The target is a bacterial BrnT family toxin: MKIECNPAKDKINQKKHGISLAAAAGMDWSRATIIQDERYDYGEDRYWVVDYIDNGKRLYILACTMQGQIIRAISLRKANKREVKRYGKQD

The starting binder is a nanobody: QVQLVESGGGSVQAGGSLRLSCAASGSLSKNYAVGWFRQAPGKEREGVAALLVKSRFTYYADSVKGRFTVSLDNAKNTVYLQMNSLKPEDTALYYCAAQDISRFRLFDPDQYAYWGQGTQVTVSA

Folding the sequences together gives this model.
């Protein structure tokens, strides 16, 4: 599995959200929540991936596409309070 | 509704290869995930590999990465798990599972609605 990102989108994400799209590699993809975005015909498969990064305490939301073994990151941000309640660890 | 039947299990010496098949009796829709899970005696069932049918996205557990490959033959409605460089630690009952995806976790067995009966893989030293 390889995570790719557009350099221009990565600059926007760092400016907007204070984190590089490359940080998505720190998610535990075996346990992450994956949500398929079916609301539009994007011409590609769009997903949200919700998980912690590097076993940290902060939950993040990744918007991406998935094809074969490639994940193309579109945006990455901290989860808001409502999203933490919905998707956070519930062990 | 989907019914799943695994086949291709058996005994092999370490370093060997096996190919497991997961035949679906209903059509796997574009919105399905197919997962391979395994359970060794005395251990919890664990995710091995997963495939999203529409995107052909694949994901592997670290313990099998580079040795196992999951693939889909749409014409045969069958998902395969090619297992190479097998180790004694790969000995387990292997299951295929399927889930209609809208929200799920790839390696969480509780997320999968449809399960096969399992096929035994035994790898001797």
């Amino acid at each position: 599995m390889k995570i790719e990102c557009n350099p221009a989108k990565d600059k926007i994400n760092q400016k907007k959200h204070g984190i590089s799209l490359a940080a998505a590699a720190g998610m535990d993809w075996s346990r992450a929540t994956i949500i398929q975005d079916e609301r539009y015909d994007y011409g590609e498969d769009r997903y949200w991936v919700v998980d912690y990064i590097d076993n940290g305490k902060r939950l993040y939301i990744l918007a991406c596409t998935m094809q074969g073994q490639i994940i193309r990151a579109i945006s990455l941000r901290k989860a808001n309070k409502r999203e933490v309640k919905r998707y956070g660890k519930q062990d | 509704q989907v019914q799943l039947v695994e086949s291709g299990g058996g005994s092999v010496q370490a370093g060997g290869s096996l190919r497991l098949s997961c035949a679906a009796s209903g059509s796997l829709s574009k919105n399905y995930a197919v997962g391979w899970f395994r359970q060794a005696p005395g251990k919890e069932r664990e995710g091995v590999a997963a495939l999203l049918v529409k995107s052909r996205f694949t994901y592997y557990a670290d313990s099998v990465k580079g040795r196992f490959t999951v693939s889909l033959d749409n014409a045969k409605n069958t998902v395969y798990l090619q297992m190479n460089s097998l180790k004694p630690e790969d000995t387990a009952l292997y299951y295929c599972a399927a889930q209609d995806i809208s929200r799920f976790r790839l390696f969480d067995p509780d997320q999968y609605a449809y399960w096969g009966q399992g096929t035994q893989v035994t790898v001797s030293a």

The site centres on the target's strands, where Ile34, Ile35, Tyr47, Met66 and Ile71 offer hydrophobic surface, joined by loop residues Met1 and Trp29. The target also presents charges here, including Asp28, Glu38, Asp45 and Arg86. The nanobody's CDR2 loop covers the area around target Met66, while CDR3 pairs its backbone with target Ile34 and Gln36.

Nothing here is measured: the structures are predictions, and each effect on binding is a model's assessment of the interface. Numbering is sequential along each chain, and residues belong to the binder unless marked as the target's. Each mutant is made from and compared with the parent, the best design so far.

## Mutant 1: Charges in CDR3

What's the verdict on p.Arg103Glu with p.Asp110Ala?

Result: Favourable, as predicted binding improves. Arg103 lay against target Ile35. Glu103 keeps that contact, reaches target Tyr87 and forms a salt bridge with target Arg86. An acid plausibly suits this basic neighbour, although position 110, with no steady target contact before or after, may also contribute. Both changes are carried forward.

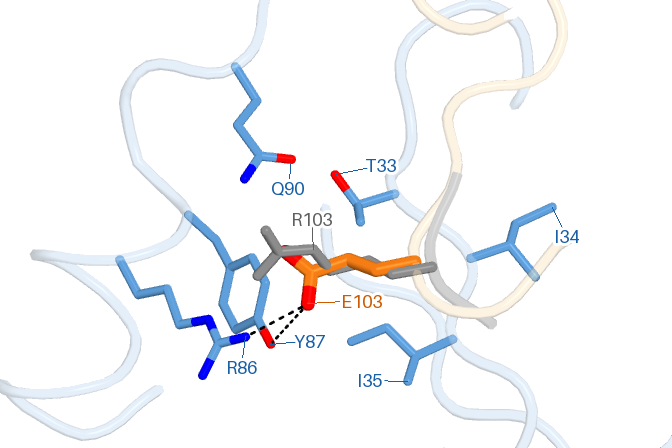
The p.Arg103Glu change, with the old side chain in gray, the new one in orange and target residues including Ile35, Arg86 and Tyr87 in blue. The close-ups each come from a single predicted structure, whose polar contacts are dashed; the description keeps to bonds found in a majority of the models.

## Mutant 2: Aromatics in both loops

Is the nanobody predicted to be a worse binder than its parent after p.Arg56Gly, p.Phe57Ile, p.Tyr59Trp and p.Phe107Asn?

Result: Yes, it is predicted to bind far worse. In the parent, Phe57 and Tyr59 cover target Met1 and Trp29, Phe107 rests on target Ser30, and Arg56 grazes target Gly68. The mutant cannot be placed reliably, so disrupted aromatic packing is only a likely explanation.

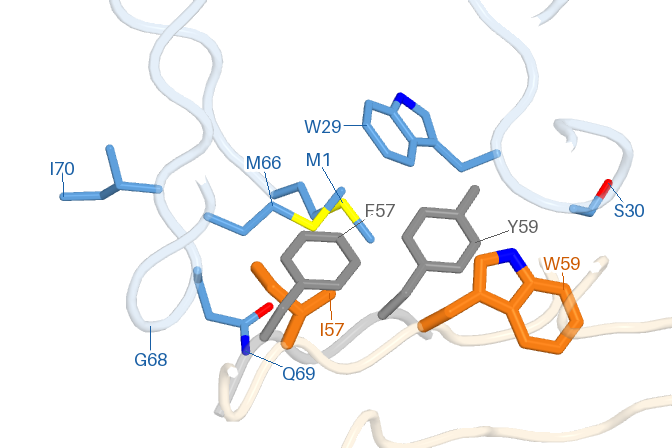
The p.Phe57Ile and p.Tyr59Trp changes beside target Met1, Trp29 and Met66.

## Mutant 3: Along CDR3

Do p.Glu103Lys, p.Phe104Tyr, p.Leu106Tyr and p.Phe107Met hurt predicted binding?

Result: Yes, they hurt it badly in the model, and no trustworthy complex emerges. Lysine would put a positive charge where Glu103 pairs with target Arg86. The other changes reshape the stretch lying on target Ile34 and Ser30, so the cause could be charge, shape or both.

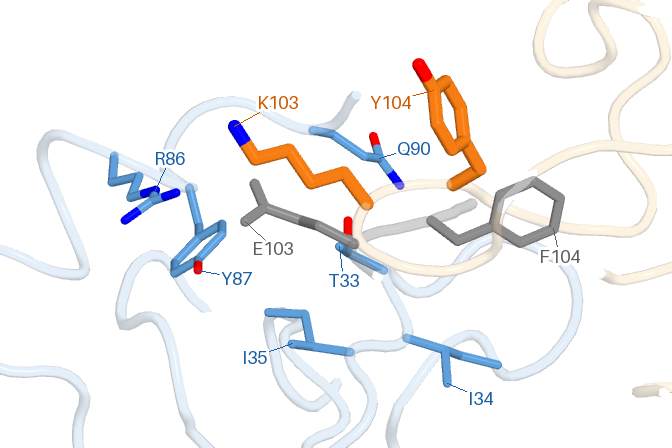
The p.Glu103Lys and p.Phe104Tyr changes with target Ile34, Ile35 and Arg86.

## Mutant 4: Threonine and arginine

Might p.Ser55Thr and p.Glu103Arg make this a weaker binder in the model?

Result: Not weaker, just about equivalent as predicted, so the parent stays. Thr55 trades serine's backbone hydrogen bond with target Gly68 for a bond to the backbone of target Met66. Arg103 sits near the like charge of target Arg86, yet hydrogen bonds to its backbone and still touches target Ile35 and Tyr87. The salt bridge therefore seems dispensable in this setting.

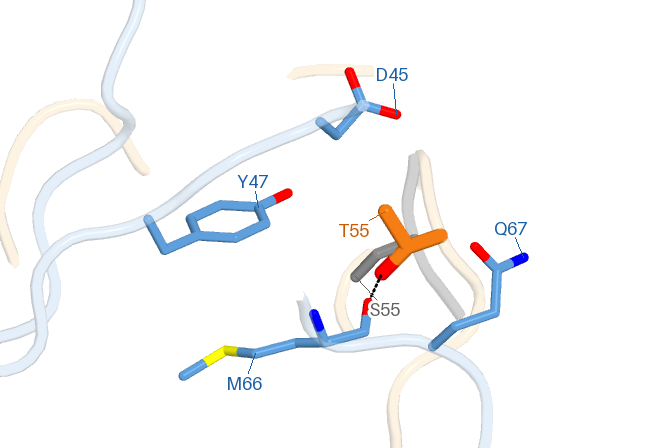
The p.Ser55Thr change among target Asp45, Tyr47, Met66 and Gln67.

## Mutant 5: Exchanging rings

How do p.Phe57Pro, p.Tyr59Val, p.Ser102His and p.Phe107Thr fare?

Result: Unfavourably, with much weaker predicted binding. Pro57 no longer reaches target Trp29 or Ile71, Val59 lets go of target Ser30, and Thr107 only brushes it. His102 lacks serine's backbone bond to target Gln36. The smaller side chains probably leave the surface poorly covered.

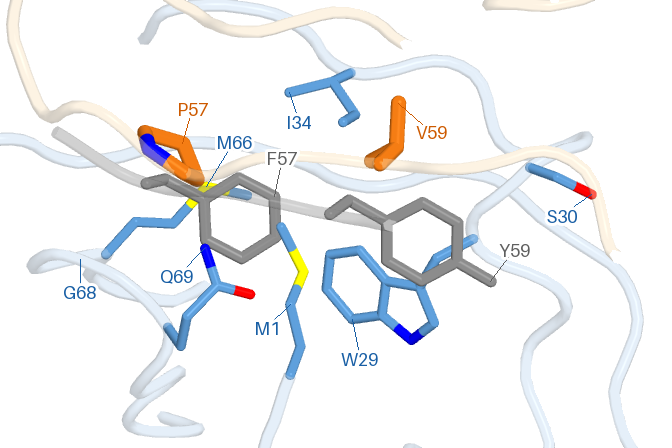
The p.Phe57Pro and p.Tyr59Val changes near target Met1, Trp29 and Met66.

## Mutant 6: Positions 104 and 106

Is the design expected to bind worse than the parent after p.Phe104Trp and p.Leu106Lys?

Result: Yes, it is expected to bind far worse. The parent's Phe104 pairs its backbone with target Ile34, and Leu106 leans on the same residue. A larger ring and a charge may fit this hydrophobic spot poorly, but the mutant's placement is too uncertain to tell.

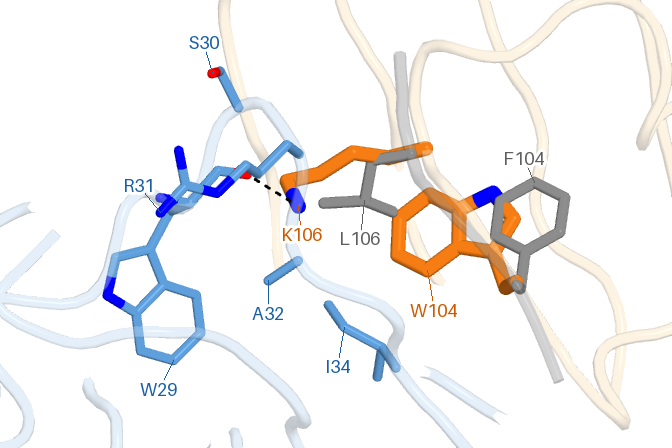
The p.Phe104Trp and p.Leu106Lys changes with target Trp29, Ala32 and Ile34.

## Mutant 7: More polar groups

Do p.Phe57Ser, p.Thr58Glu, p.Ile101Met and p.Phe104Tyr harm modelled binding?

Result: Yes, modelled binding suffers. Ser57 keeps target Met66 but loses target Met1, Trp29 and Ile71, and Met101 gives up isoleucine's faint contacts. Glu58 gains a hydrogen bond to target Gln69, as does Tyr104 to target Gln36. These polar gains apparently cannot replace the ring's broad packing.

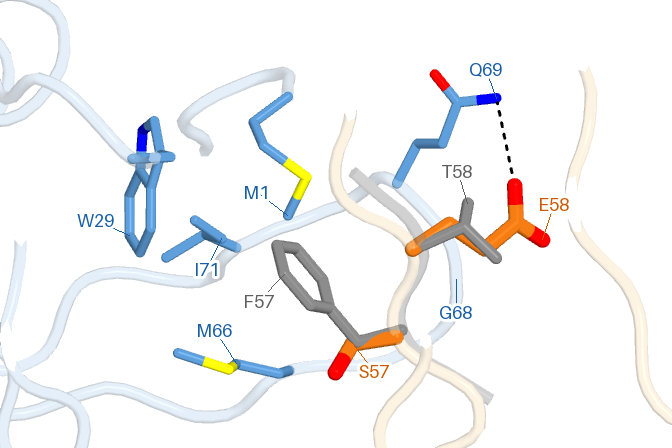
The p.Phe57Ser and p.Thr58Glu changes beside target Trp29, Met66, Gln69 and Ile71.

## Mutant 8: Across the CDRs

Would p.Tyr32Leu, p.Leu52Phe, p.Ser55Glu and p.Gln111Asp give a weaker predicted binder?

Result: Not weaker; it is predicted to be stronger, in fact. Where Leu52 touched target Tyr47, Phe52 also spans target Trp29, Ile34 and Met66. Leu32 makes a new contact with target Gln36. Glu55 hydrogen bonds to target Tyr47 despite the nearby negative charge of target Asp45, while Asp111 makes no lasting contact.

Elsewhere, Thr58 shifts its hydrogen bonding from target Gly68 to target Gln69. Fuller hydrophobic packing may explain the gain, though no change is isolated. All four enter the new parent.

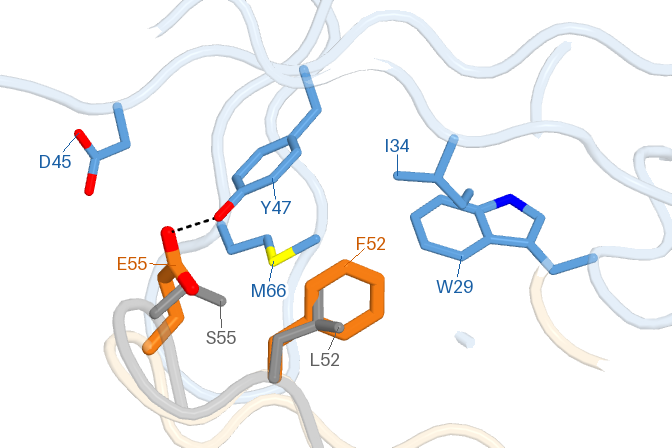
The p.Ser55Glu and p.Leu52Phe changes among target Trp29, Ile34, Asp45, Tyr47 and Met66.

## Mutant 9: Positions 58 and 107

What's the verdict on p.Thr58Ile and p.Phe107Glu?

Result: Unfavourable, with far weaker computed binding and no dependable pose. Isoleucine lacks the hydroxyl that Thr58 offers target Gln69, and glutamate replaces the ring on target Ser30 with a charge. Either could be responsible.

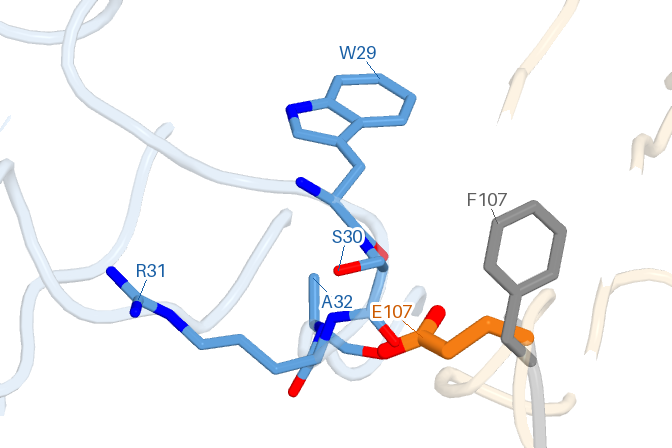
The p.Phe107Glu change, drawn on the parent's pose, with target Trp29, Ser30, Arg31 and Ala32.

## Mutant 10: Redistributing bulk

Is this a worse binder in the model after p.Glu55Trp, p.Arg56His, p.Ser102Ile and p.Phe107Gly?

Result: Yes, it is predicted to bind far worse, and its position on the target is unresolved. Trp55 removes the carboxylate that bonded to target Tyr47, and Gly107 leaves no side chain for target Ser30. Those losses may matter, but so may replacing Arg56, which skimmed target Gln69, or Ser102, which paired with target Gln36.

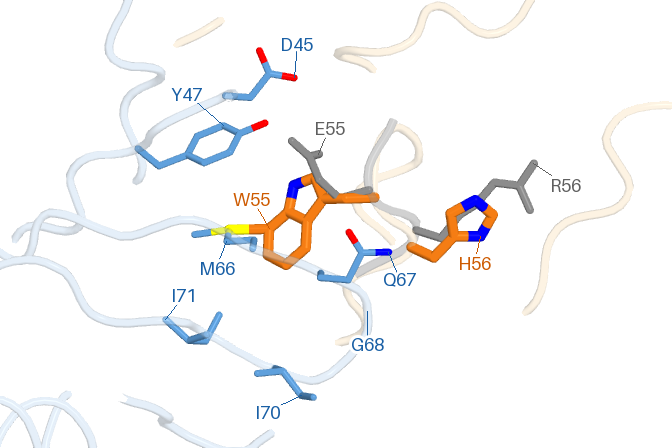
The p.Glu55Trp and p.Arg56His changes near target Asp45, Tyr47 and Met66.

## Mutant 11: Moving charges around

Do p.Leu32Phe, p.Phe57Arg, p.Glu103Met and p.Leu106Glu hurt computed binding?

Result: Yes, computed binding falls sharply, with no reliable complex to inspect. Phe57 and Leu106 both touched target Trp29, where charged replacements would probably be costly to bury. Met103 also cannot form a salt bridge with target Arg86, and Phe32 adds bulk where leucine met target Gln36.

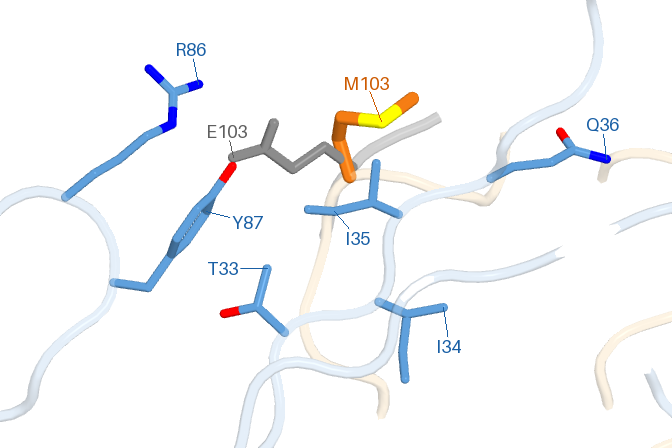
The p.Glu103Met change, drawn on the parent's pose, with target Ile35, Arg86 and Tyr87.

## Mutant 12: Adjusting sizes

Could p.Phe52Leu, p.Phe57Tyr, p.Ser102Leu and p.Glu103Asp weaken predicted binding?

Result: Yes, this is a much weaker binder in the model. Leu52 retains only target Met66, Tyr57 loses target Met1, and Leu106 drops its backbone bond with target Ala32. Leu102 still pairs with target Gln36, and Asp103 keeps the salt bridge with target Arg86. Thinner CDR2 packing is a reasonable suspect.

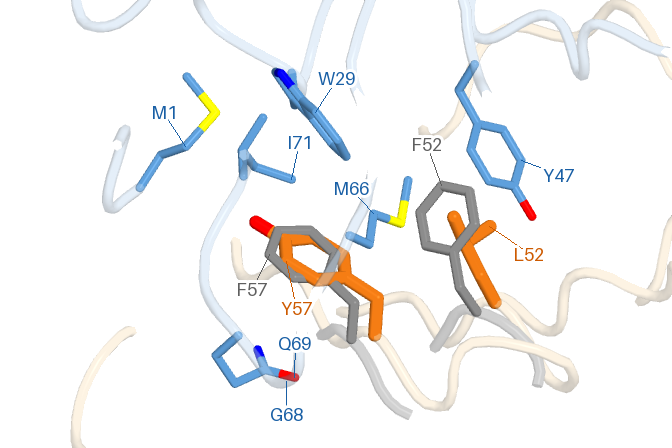
The p.Phe57Tyr and p.Phe52Leu changes with target Met1, Trp29, Tyr47 and Met66.

## Mutant 13: Trading hydroxyls

What's the call on p.Phe52Tyr with p.Tyr59Phe?

Result: Unfavourable, with far weaker predicted binding. Phe59 loses tyrosine's hydrogen bonds to target Asp28 and the backbone of target Trp29. Tyr52 and the unchanged Phe57 both lose contact with that tryptophan. A hydroxyl may be useful at 59 and awkward in the hydrophobic surroundings of 52, though the effects cannot be separated.

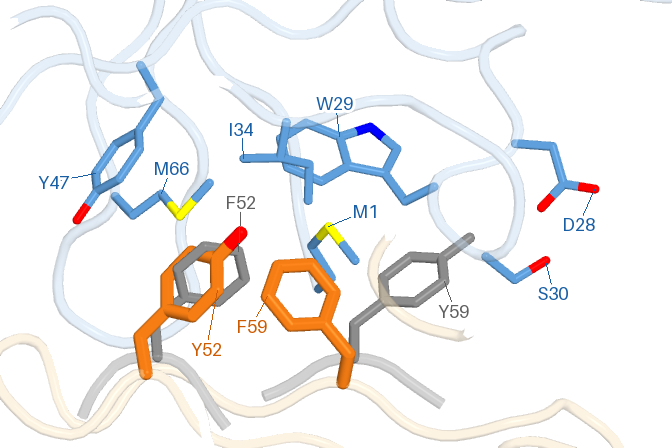
The p.Phe52Tyr and p.Tyr59Phe changes beside target Asp28, Trp29, Ile34 and Tyr47.

## Mutant 14: CDR2 and position 102

Is the nanobody predicted to bind worse than its parent after p.Phe52Leu, p.Val53Ile, p.Glu55Asp and p.Ser102Arg?

Result: No, it is predicted to bind about the same, and the parent is kept. Leu52 loses target Trp29 and Ile34, Asp55 still bonds to target Tyr47, and position 53 remains without a steady contact. Arg102 adds packing against target Gln36 and Glu38, plus a further bond to the glutamine's backbone. That may offset the missing ring, so leucine at 52 can be tolerated.

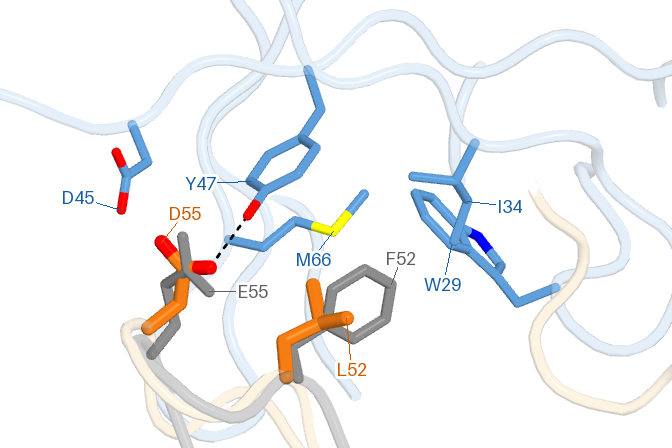
The p.Glu55Asp and p.Phe52Leu changes among target Trp29, Asp45, Tyr47 and Met66.

## Mutant 15: Tyrosine and glycine

Do p.Phe104Tyr and p.Leu106Gly hurt expected binding?

Result: Yes, expected binding drops steeply, and the model finds no convincing arrangement. Leu106 lay against target Trp29 and paired its backbone with target Ala32. Glycine removes the side chain and may loosen the loop. Tyr104 kept its hold on target Ile34 in mutant 7, which points tentatively to Gly106.

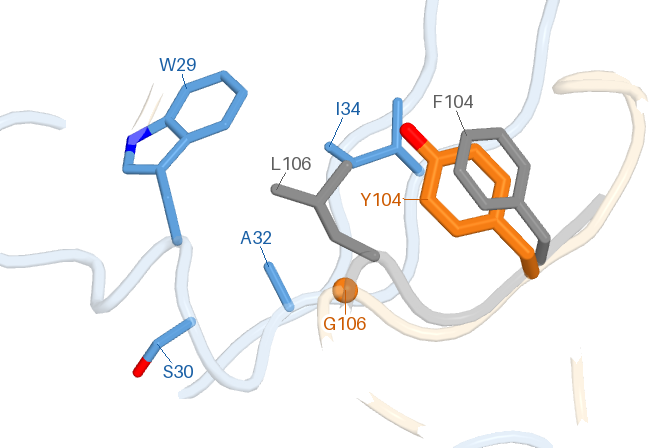
The p.Phe104Tyr and p.Leu106Gly changes with target Trp29, Ser30, Ala32 and Ile34.

## Mutant 16: The flanks of CDR3

Might p.Gln99Leu, p.Ile101Val, p.Ser102Lys and p.Ala113Gln make a weaker binder in the model?

Result: No, it is actually predicted to be stronger. Lys102 preserves the backbone bond with target Gln36 and extends to target Glu38, forming a salt bridge. The other changed positions have no steady target contact before or after, so lysine is the likeliest contributor, though indirect effects remain possible. The gain comes despite Leu106 losing its backbone bond with target Ala32. All four changes are carried forward.

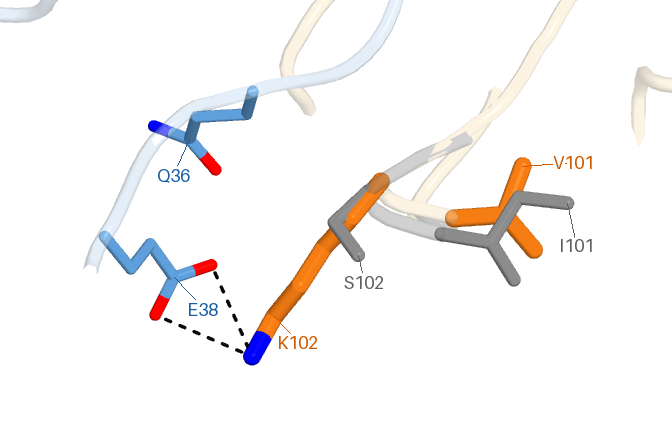
The p.Ser102Lys and p.Ile101Val changes beside target Gln36 and Glu38.

## Mutant 17: Neighbouring pairs

What's the verdict on p.Thr58Arg, p.Tyr59Trp, p.Phe104Met and p.Arg105Lys?

Result: Unfavourable, with weaker modelled binding. Arg58 loses threonine's side-chain bond to target Gln69. Trp59 bonds to target Ser30 but gives up the hydrogen bonds to target Asp28 and Trp29. Met104 preserves the contacts with target Ile34, while Lys105, no longer near target Lys89 as arginine was, only skims the surface. The lost CDR2 hydrogen bonds may account for the decline.

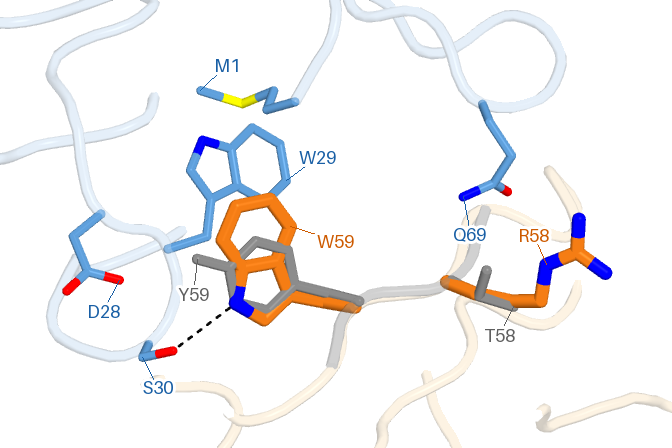
The p.Tyr59Trp and p.Thr58Arg changes near target Asp28, Trp29, Ser30 and Gln69.

## Mutant 18: Rings and charges

Is this a worse predicted binder than the parent after p.Phe52Pro, p.Tyr59Arg, p.Lys102Glu and p.Phe107Leu?

Result: Yes, it is predicted to bind far worse and cannot be positioned with confidence. Glu102 would face the like charge of target Glu38, and the other changes strip aromatic rings from around target Trp29 and Ser30. Repulsion and lost packing are both plausible causes.

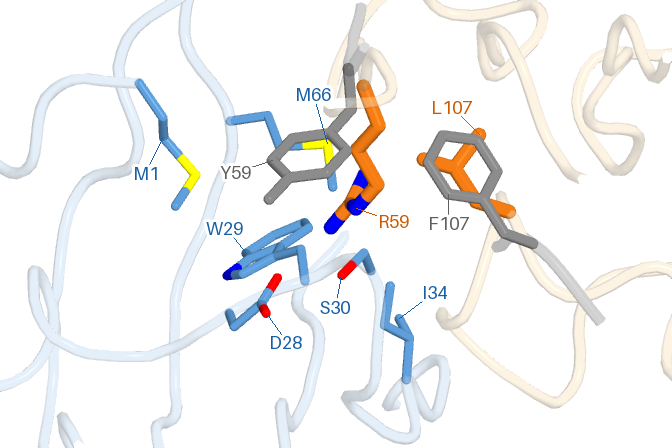
The p.Tyr59Arg and p.Phe107Leu changes, drawn on the parent's pose, with target Asp28, Trp29 and Ser30.

## What the target wants

The best design is mutant 16, which also carries the changes of mutants 1 and 8: QVQLVESGGGSVQAGGSLRLSCAASGSLSKNLAVGWFRQAPGKEREGVAALFVKERFTYYADSVKGRFTVSLDNAKNTVYLQMNSLKPEDTALYYCAALDVKEFRLFDPADYQYWGQGTQVTVSA

It is predicted to bind far better than the starting nanobody, with a confidently modelled interface.

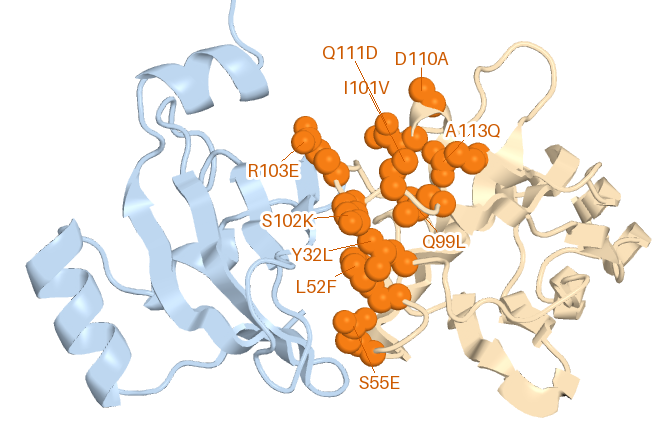
The whole final complex, with the target pale blue, the binder pale orange and side chains that differ from the start as orange spheres.

In CDR2, the predictions favour aromatic cover around target Trp29 and Met66: phenylalanine at 57 and, less strictly, at 52. Alongside, they favour hydrogen bonding from Tyr59 to target Asp28 and Trp29, from Thr58 to target Gln69, and between an acid at 55 and target Tyr47. In CDR1, Leu32 adds contact with target Gln36.

In CDR3, they favour backbone pairing of 102 and 104 with target Gln36 and Ile34, supported by hydrophobic Phe104, Leu106 and Phe107. A long, positive side chain at 102 appears to suit target Glu38. Glutamate at 103 complements target Arg86, although arginine is tolerated there in one mutant.

The predictions argue against shrinking the hydrophobic side chains at 57, 106 and 107, putting charges in their place, or assuming that one aromatic can stand in for another. Every mutant altering 57, 59 or 104 fares worse, and every one altering 106 or 107 far worse. Because those changes always come in groups, the evidence is firmer for preserving this set than for any single member.